Researcher: The target is a DUF2249 domain-containing protein from unclassified Gammaproteobacteria: MRAKEITLDACDLEPPEPYELATAALKNLQPGEYVRLLIPRQPRILYPWLAEHSFMATTRRINDELFEIFIWAGHDTDTGSEINHMLK

The starting design is an antibody Fv: VH: QVQLVQSGAEVKKPGSSVKVSCKASGGSFRLSGISWVRQAPGQGLEWMGGIVVIFGRTNYAQKFQGRVTITADESTSTAYMELSSLRSEDTAVYYCARGGESENVLLIGSLGVLAIWGQGTTVTVSS VL: QSALTQPASVSASPGQSITISCTGTSSDIGNGYLVSWYQQHPGKAPKLLIFDVSRRPSGVSHRFSGSKSGNTASLTISGLQAEDEADYYCSSRARNKELVFGTGTKVTVL

Structure prediction before any mutation:
Amino acid sequence: MRAKEITLDACDLEPPEPYELATAALKNLQPGEYVRLLIPRQPRILYPWLAEHSFMATTRRINDELFEIFIWAGHDTDTGSEINHMLK
Amino acid sequence: QVQLVQSGAEVKKPGSSVKVSCKASGGSFRLSGISWVRQAPGQGLEWMGGIVVIFGRTNYAQKFQGRVTITADESTSTAYMELSSLRSEDTAVYYCARGGESENVLLIGSLGVLAIWGQGTTVTVSS
Amino acid sequence: QSALTQPASVSASPGQSITISCTGTSSDIGNGYLVSWYQQHPGKAPKLLIFDVSRRPSGVSHRFSGSKSGNTASLTISGLQAEDEADYYCSSRARNKELVFGTGTKVTVL
């Protein structure tokens, strides 16, 4: 089954708003879902939070002012495999 | 189903202000980005600005900075756009629009992808 | 900033394919995401056809496809039908956080 994307567009937000939006979405993340976060700067406080709460993440730099961060639950290995395949 | 219903048509004199409402039903108003886009007769689409409701964060197009105010009322699920110092060239249809909440168009917070549109509000500015 | 450049009009016969270009700069189209396409019939609100360069919302025909190369995005309509006669607008997020629309393209089905 194809994993379901929840896109969070944080390009119009200022810190700590992207962190608040992302953590709220991730606390309610369901099996087979993942977050795609669009953000103008890498979110320093989010990455430690992800590790602490057993989320996995892969970041793609689109350019100097745009990052794409894929986030999924570490125990959801099927979703993680789909994301890794999509990003090859 | 998410729907956006706008207030009715307005006829205004130059120098006055207009405030257009956009009531959302269905979906999550609080997590949405609401954009305002206008279209003068026979012309293209022009983004005016938008609001990310949960944070009250507004971004305005430079052209309208100082004349446009965008607000949202979570208790009534209604966004508003107010344009002041009206001129004849402000005659247009004004749309509110937001990101989608369907399975493959789930765009939380976005002001830039406009999946759901209101019906439009005609504002005529004449003396 | 300036509107994205689109051809003013494109026409073709039913069943043919057309491509509509949308040219901007490295600050908008070339910025790499949130390129969208909208269809607008006379007197109606715009309808989202394509978002995120190439994604189609549910309910949008697979005859519509989007792509991007450098500072130019493209919408292709294959198997042109009478109801495709409409105005088409691209849009992109610019680096200054403004949403920028293209100048619009009138598609005529001959």

H: and L: mark its heavy and light chains, numbered sequentially along each chain, and unprefixed residues are the target's. How does it sit?

Modeller: All structures and outcomes here are computed predictions, not measurements. CDR-H3 runs along a target strand, with H:Leu106 and H:Ile108 hydrogen-bonding backbone to backbone across Thr7 and Asp9. CDR-H2 covers Leu13 and the helix bearing Glu17 and Glu20. The light chain lies against Leu38 and forms salt bridges with Glu5, Asp9, Asp12, Glu14, Arg36 and Glu65.

Researcher: H:Glu103, in CDR-H3, just grazes Lys4. Does H:Glu103Pro cost us anything in binding?

Modeller: No, predicted binding holds, and the parent sequence stays. Proline grazes Lys4 too, so the glutamate's charge seems to add little.

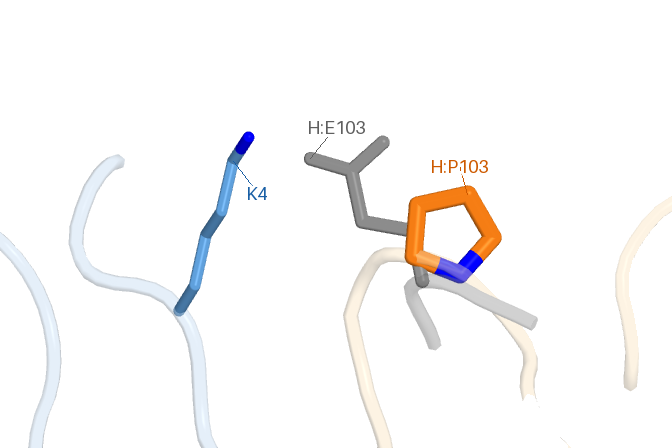
H:Glu103Pro beside Lys4, with the old side chain in gray, the new one in orange and the target in blue. Only one of the repeated predictions is pictured each time, with dashes for its possible hydrogen bonds; the description keeps to bonds found in a majority of the models.

Researcher: H:Arg57 lies against Leu13 and Glu14 and pairs with Glu17. L:Tyr33 rests on Cys11, Leu38 and Leu66, and L:Arg55 pairs with Glu5 near Arg36. Is H:Arg57Tyr/L:Tyr33Asp/L:Arg55Tyr an upgrade or a downgrade?

Modeller: A large predicted downgrade, with no reliable pose. Giving up salt bridges while putting a charge on a hydrophobic patch could explain it, but the blame can't be divided.

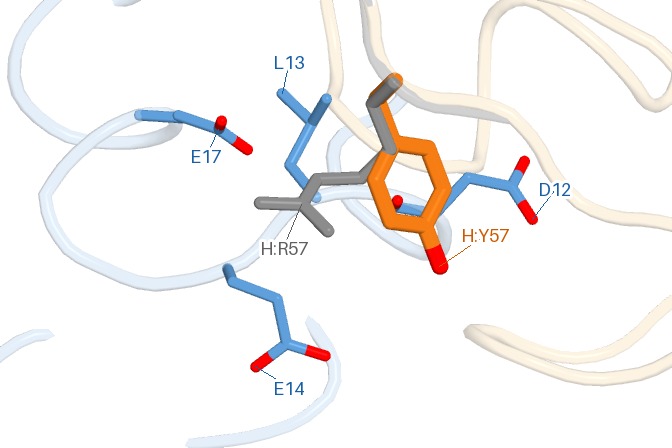
H:Arg57Tyr, laid onto the parent's pose, with Asp12, Leu13, Glu14 and Glu17.

Researcher: Is L:Arg55Tyr alone, replacing that CDR-L2 partner of Glu5, tolerated without loss of affinity?

Modeller: No, predicted affinity falls. Tyrosine finds no lasting contact, and L:Arg93 also loses its salt bridge to Asp9. Pairing with Glu5 apparently outweighs any repulsion from Arg36.

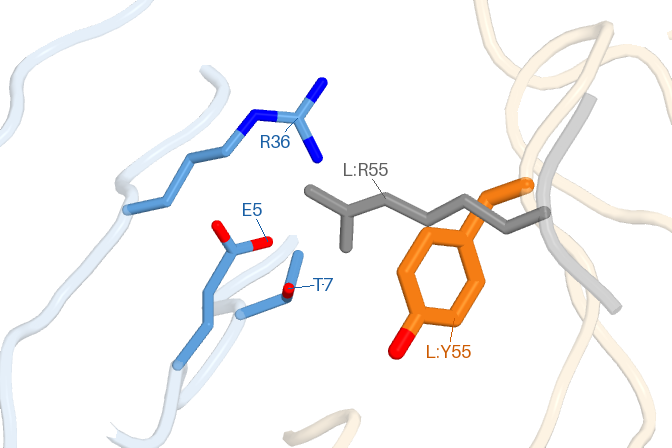
L:Arg55Tyr with Glu5, Thr7 and Arg36.

Researcher: H:Leu106 leans on Ile6 and bonds to Thr7's backbone. In CDR-L1, L:Gly32 has no stable contact and L:Leu34 meets Leu38. Which direction does affinity move with H:Leu106Pro/L:Gly32Asp/L:Leu34Val?

Modeller: Sharply downward in the prediction, and no trustworthy pose emerges. Proline lacks a backbone NH and may disrupt the strand pairing, though either light-chain mutation could contribute.

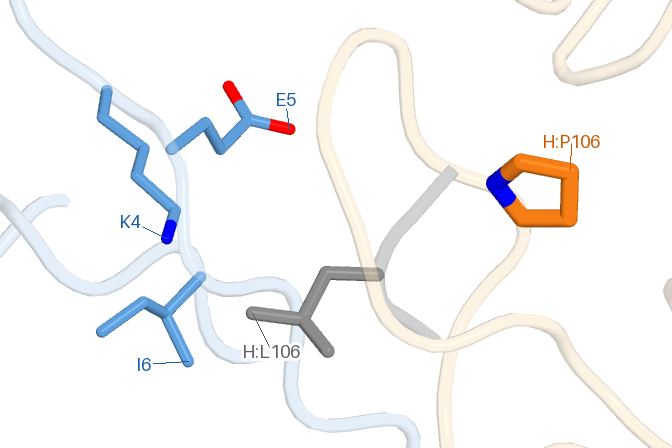
H:Leu106Pro, overlaid on the parent's pose, with Lys4, Glu5 and Ile6.

Researcher: H:Phe55, in CDR-H2, sits against Leu13, Glu17 and Glu20, while L:Asn31 hydrogen-bonds to Asn63. Does H:Phe55Tyr/L:Asn31Asp cost us binding?

Modeller: No, it gains predicted binding and becomes the parent sequence. H:Tyr55 still covers Leu13 and Glu17, adding hydrogen bonds to Glu20 and the Glu17 backbone. L:Asp31 only brushes Asn63. Elsewhere, L:Arg95 settles against Glu65, H:Ser110 loses its bond to Asp9, and L:Tyr33 leaves Cys11 and Leu66. A hydroxyl suited to the acidic helix is a plausible cause, though it isn't tested alone.

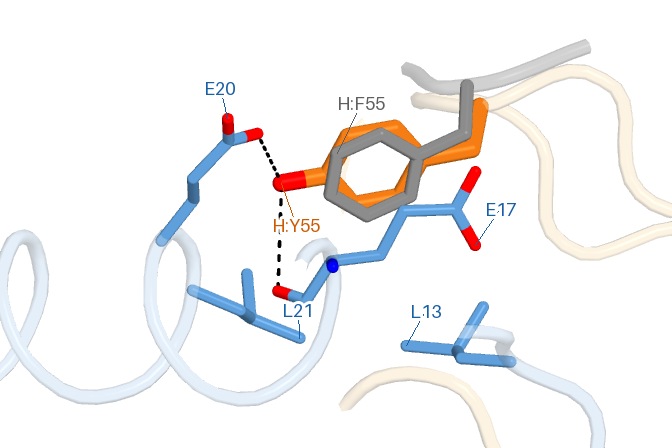
H:Phe55Tyr with Leu13, Glu17, Glu20 and Leu21.

Researcher: In this parent, H:Asn104 pairs backbones with Glu5, and L:Lys97 in CDR-L3 barely reaches Cys11. Is H:Asn104His/L:Lys97Arg an upgrade or a downgrade?

Modeller: A predicted upgrade, and both mutations carry forward. Histidine keeps the backbone bond, while arginine hydrogen-bonds to the Cys11 backbone and lies against Pro40. The new contacts suggest that arginine's longer reach and extra donors help.

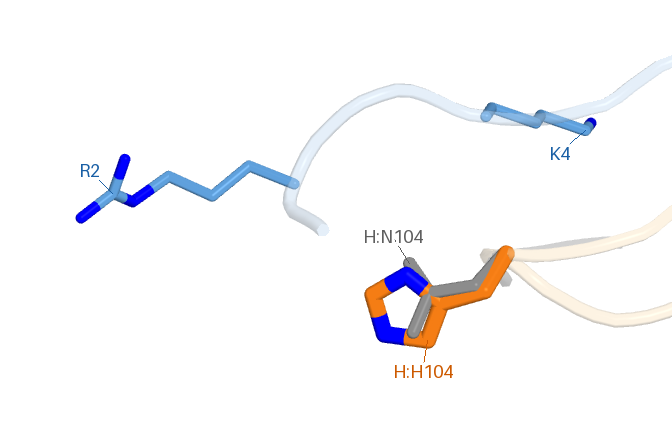
H:Asn104His with Arg2 and Lys4.

Researcher: H:Leu106 now bonds through its backbone to Glu5 and Thr7. Is H:Leu106Lys tolerated without loss of affinity?

Modeller: Yes, and predicted affinity even improves, making this the parent sequence. The contacts are unchanged, so they don't explain the gain. Lysine preserves the backbone pairing, and its charge may suit this acidic surface.

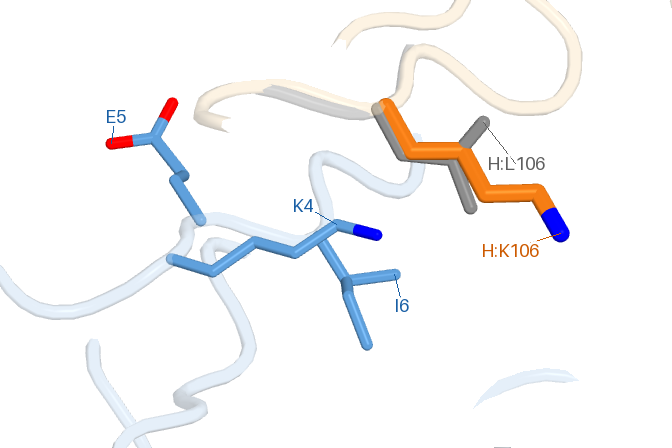
H:Leu106Lys with Lys4, Glu5 and Ile6.

Researcher: H:Leu31 in CDR-H1 skims Leu21. H:Tyr55 covers Leu13, Glu17 and Leu21 and bonds to Glu20, and H:Leu107 rests on Thr7. Which way does affinity move with H:Leu31Phe/H:Tyr55Arg/H:Leu107Phe?

Modeller: Far downward, as modelled. H:Phe31 meets Glu20 and Leu21, H:Arg55 pairs with Glu17, and H:Phe107 stays on Thr7. But the pose shifts: H:Val52 and H:Arg57 leave Leu13, and H:Asn59 loses its bond to Asp12. New contacts, including a salt bridge from H:Arg57 to Glu14, apparently can't make up for uncovering Leu13.

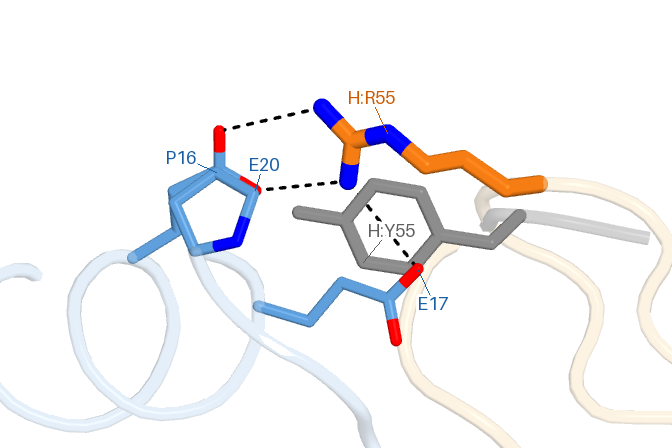
H:Tyr55Arg with Pro16, Glu17 and Glu20, the parent laid onto the new pose.

Researcher: H:Glu103 still only grazes Lys4. Does H:Glu103Pro cost anything in the current parent?

Modeller: No, computed binding holds, and the parent is kept. Proline stays at the fringe of Lys4, and a backbone bond from L:Asp31 to Asn63 appears without evident benefit.

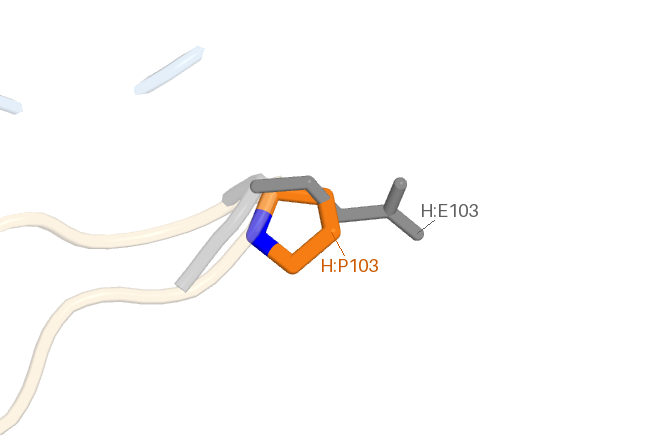
H:Glu103Pro, with no target residue near enough to draw.

Researcher: H:Tyr55 lies on the helix and bonds to Glu20, H:Leu111 rests on Asp12, and L:Arg97 bonds to Cys11's backbone. Is H:Tyr55Arg/H:Leu111Gly/L:Arg97His an upgrade or a downgrade?

Modeller: A severe predicted downgrade, without a dependable pose. The ring on the helix goes, glycine offers no side chain to pack, and histidine may fall short of Cys11. Any of these could matter.

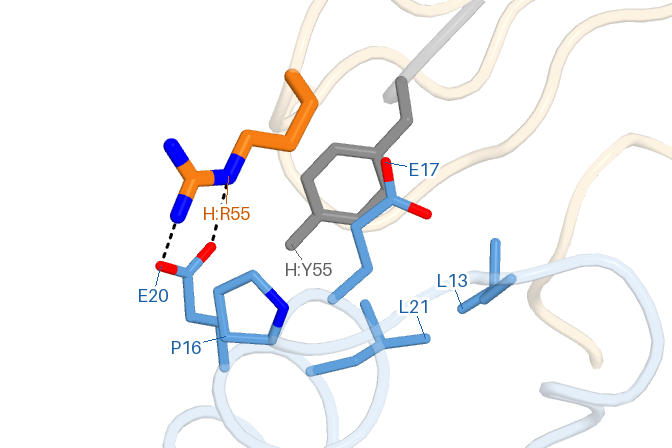
H:Tyr55Arg with Leu13, Pro16, Glu17, Glu20 and Leu21.

Researcher: Within CDR-H3, H:His104 pairs backbones with Glu5, H:Leu107 sits on Thr7, and H:Ala115 has no regular contact. Is H:His104Asn/H:Leu107Phe/H:Ala115Glu tolerated?

Modeller: Yes, predicted affinity improves, and this becomes the parent sequence. The restored asparagine keeps the backbone bond, phenylalanine stays on Thr7, and glutamate makes no lasting contact. H:Ile108 gains packing on Ile6, while H:Tyr55 leaves Leu13. The loop may fit the strand better, but no single mutation can be credited.

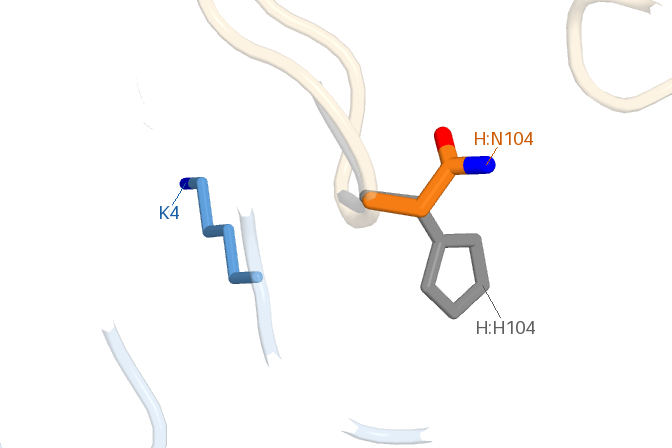
H:His104Asn beside Lys4.

Researcher: H:Gly109 lightly touches Asp9 and Asp12, L:Leu34 skims Arg36 and Leu38, and L:Arg95 pairs with Asp64 and Glu65. Where does affinity go with H:Gly109His/L:Leu34Gln/L:Arg95Asn?

Modeller: Steeply downward, by prediction. Histidine bonds to Asp9's backbone and meets Leu13, but glutamine only brushes Asp9 and Leu38, and asparagine hardly reaches Asn63. The lost salt bridges are a likely cost, and bulk in place of glycine may also strain CDR-H3.

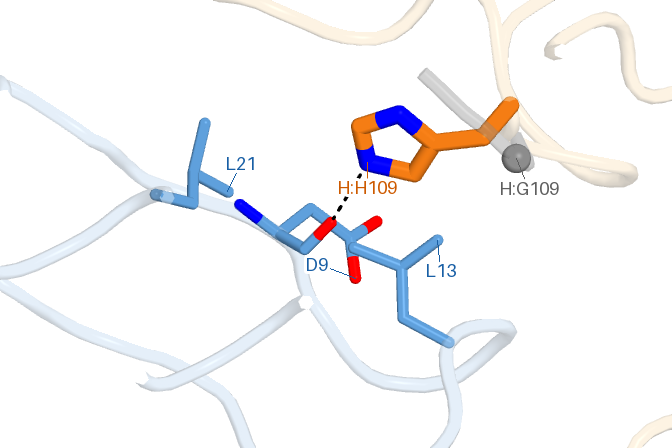
H:Gly109His with Asp9, Leu13 and Leu21, the parent laid onto the new pose.

Researcher: H:Arg57 lies against Glu14 and forms a salt bridge with Glu17. Does H:Arg57His cost us binding?

Modeller: No, expected binding is about level, so the parent stays. Histidine rests on Leu13 and Glu17 and hydrogen-bonds to the latter, and H:Tyr55 regains Leu13. Those contacts seem to compensate for the salt bridge.

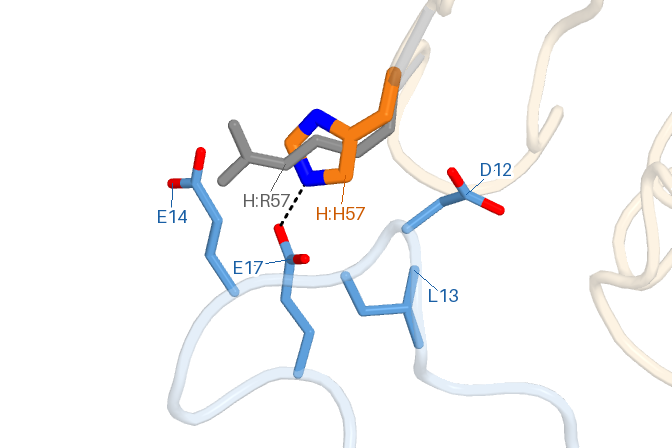
H:Arg57His with Asp12, Leu13, Glu14 and Glu17.

Researcher: H:Leu31 skims Leu21, and L:Arg55 pairs with Glu5. Is H:Leu31Tyr/L:Arg55Leu an upgrade or a downgrade?

Modeller: A large predicted downgrade. Tyrosine packs against Leu21, but leucine finds no stable partner. Losing the Glu5 salt bridge probably hurts, as with L:Arg55Tyr, though both candidates with a ring at H:31 also fare badly.

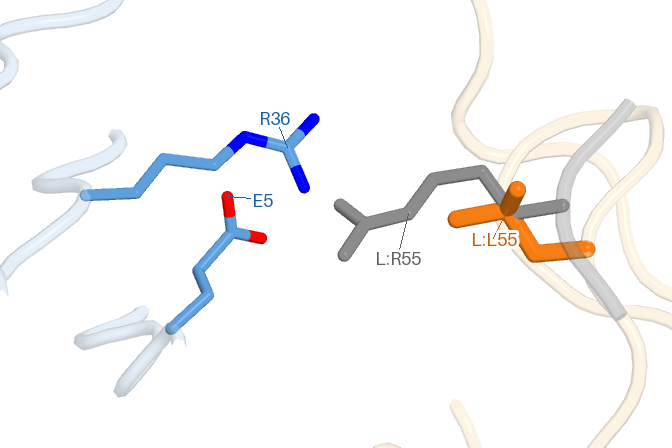
L:Arg55Leu with Glu5 and Arg36.

Researcher: L:Asp31 bonds through its backbone to Asn63, L:Leu34 skims Arg36 and Leu38, and L:Arg55 holds Glu5. Is L:Asp31His/L:Leu34Met/L:Arg55Asp tolerated?

Modeller: No, predicted affinity drops. Histidine bonds to Ile62's backbone, methionine packs on Arg36 and Leu38, and H:Glu103 closes on Lys4. However, L:Asp55 has no lasting contact, and H:Asn104 and H:Lys106 lose their backbone bonds to Glu5. L:Arg55 may help hold that end of the strand against the antibody.

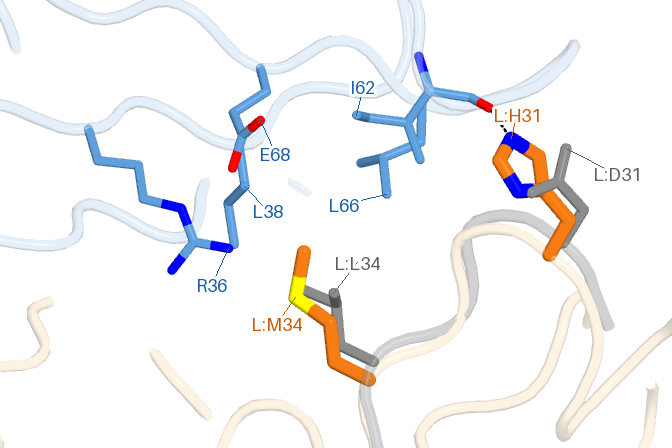
L:Leu34Met and L:Asp31His with Arg36, Leu38, Ile62, Leu66 and Glu68.

Researcher: H:Glu103 remains at the fringe of Lys4. Which direction does affinity move with H:Glu103Gln?

Modeller: Predicted affinity stays about where it is, and the parent is kept. Glutamine grazes Lys4 as well, again suggesting that this charge matters little.

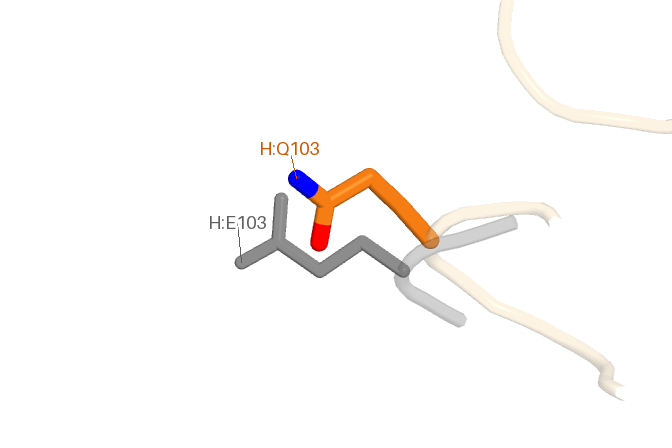
H:Glu103Gln, with no target residue close enough to show.

Researcher: Which design comes out best overall?

Modeller: The one carrying H:Phe55Tyr/H:Leu106Lys/H:Leu107Phe/H:Ala115Glu/L:Asn31Asp/L:Lys97Arg. It is predicted to bind far better than the start, with a confidently modelled interface: VH: QVQLVQSGAEVKKPGSSVKVSCKASGGSFRLSGISWVRQAPGQGLEWMGGIVVIYGRTNYAQKFQGRVTITADESTSTAYMELSSLRSEDTAVYYCARGGESENVKFIGSLGVLEIWGQGTTVTVSS VL: QSALTQPASVSASPGQSITISCTGTSSDIGDGYLVSWYQQHPGKAPKLLIFDVSRRPSGVSHRFSGSKSGNTASLTISGLQAEDEADYYCSSRARNRELVFGTGTKVTVL

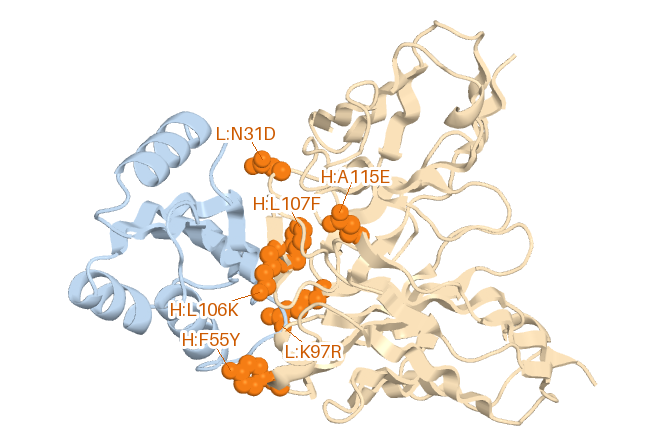
The final complex, with the target in pale blue, the binder in pale orange and side chains that differ from the start as orange spheres.

Researcher: What does this target want from a binder?

Modeller: The predictions favor a CDR-H3 that pairs backbones with Glu5, Thr7 and Asp9 through H:104, H:106 and H:108. Lysine beats leucine at H:106, and hydrophobic side chains at H:107 and H:108 cover Thr7, Ile6 and Leu8. On the helix they favor tyrosine at H:55, which both packs and bonds to Glu20, with arginine or histidine at H:57 for Glu17.

Around that core, they favor arginines: L:55 for Glu5, L:93 for Asp12, L:95 for Asp64 and Glu65, and L:97 for the Cys11 backbone. L:Asp52 answers the target's Arg36, while H:103 accepts glutamate, proline or glutamine.

The clearest thing to avoid is replacing L:Arg55. Proline at H:106, arginine at H:55, rings at H:31, aspartate at L:33 and asparagine at L:95 also look unfavorable, though each appears only alongside other mutations.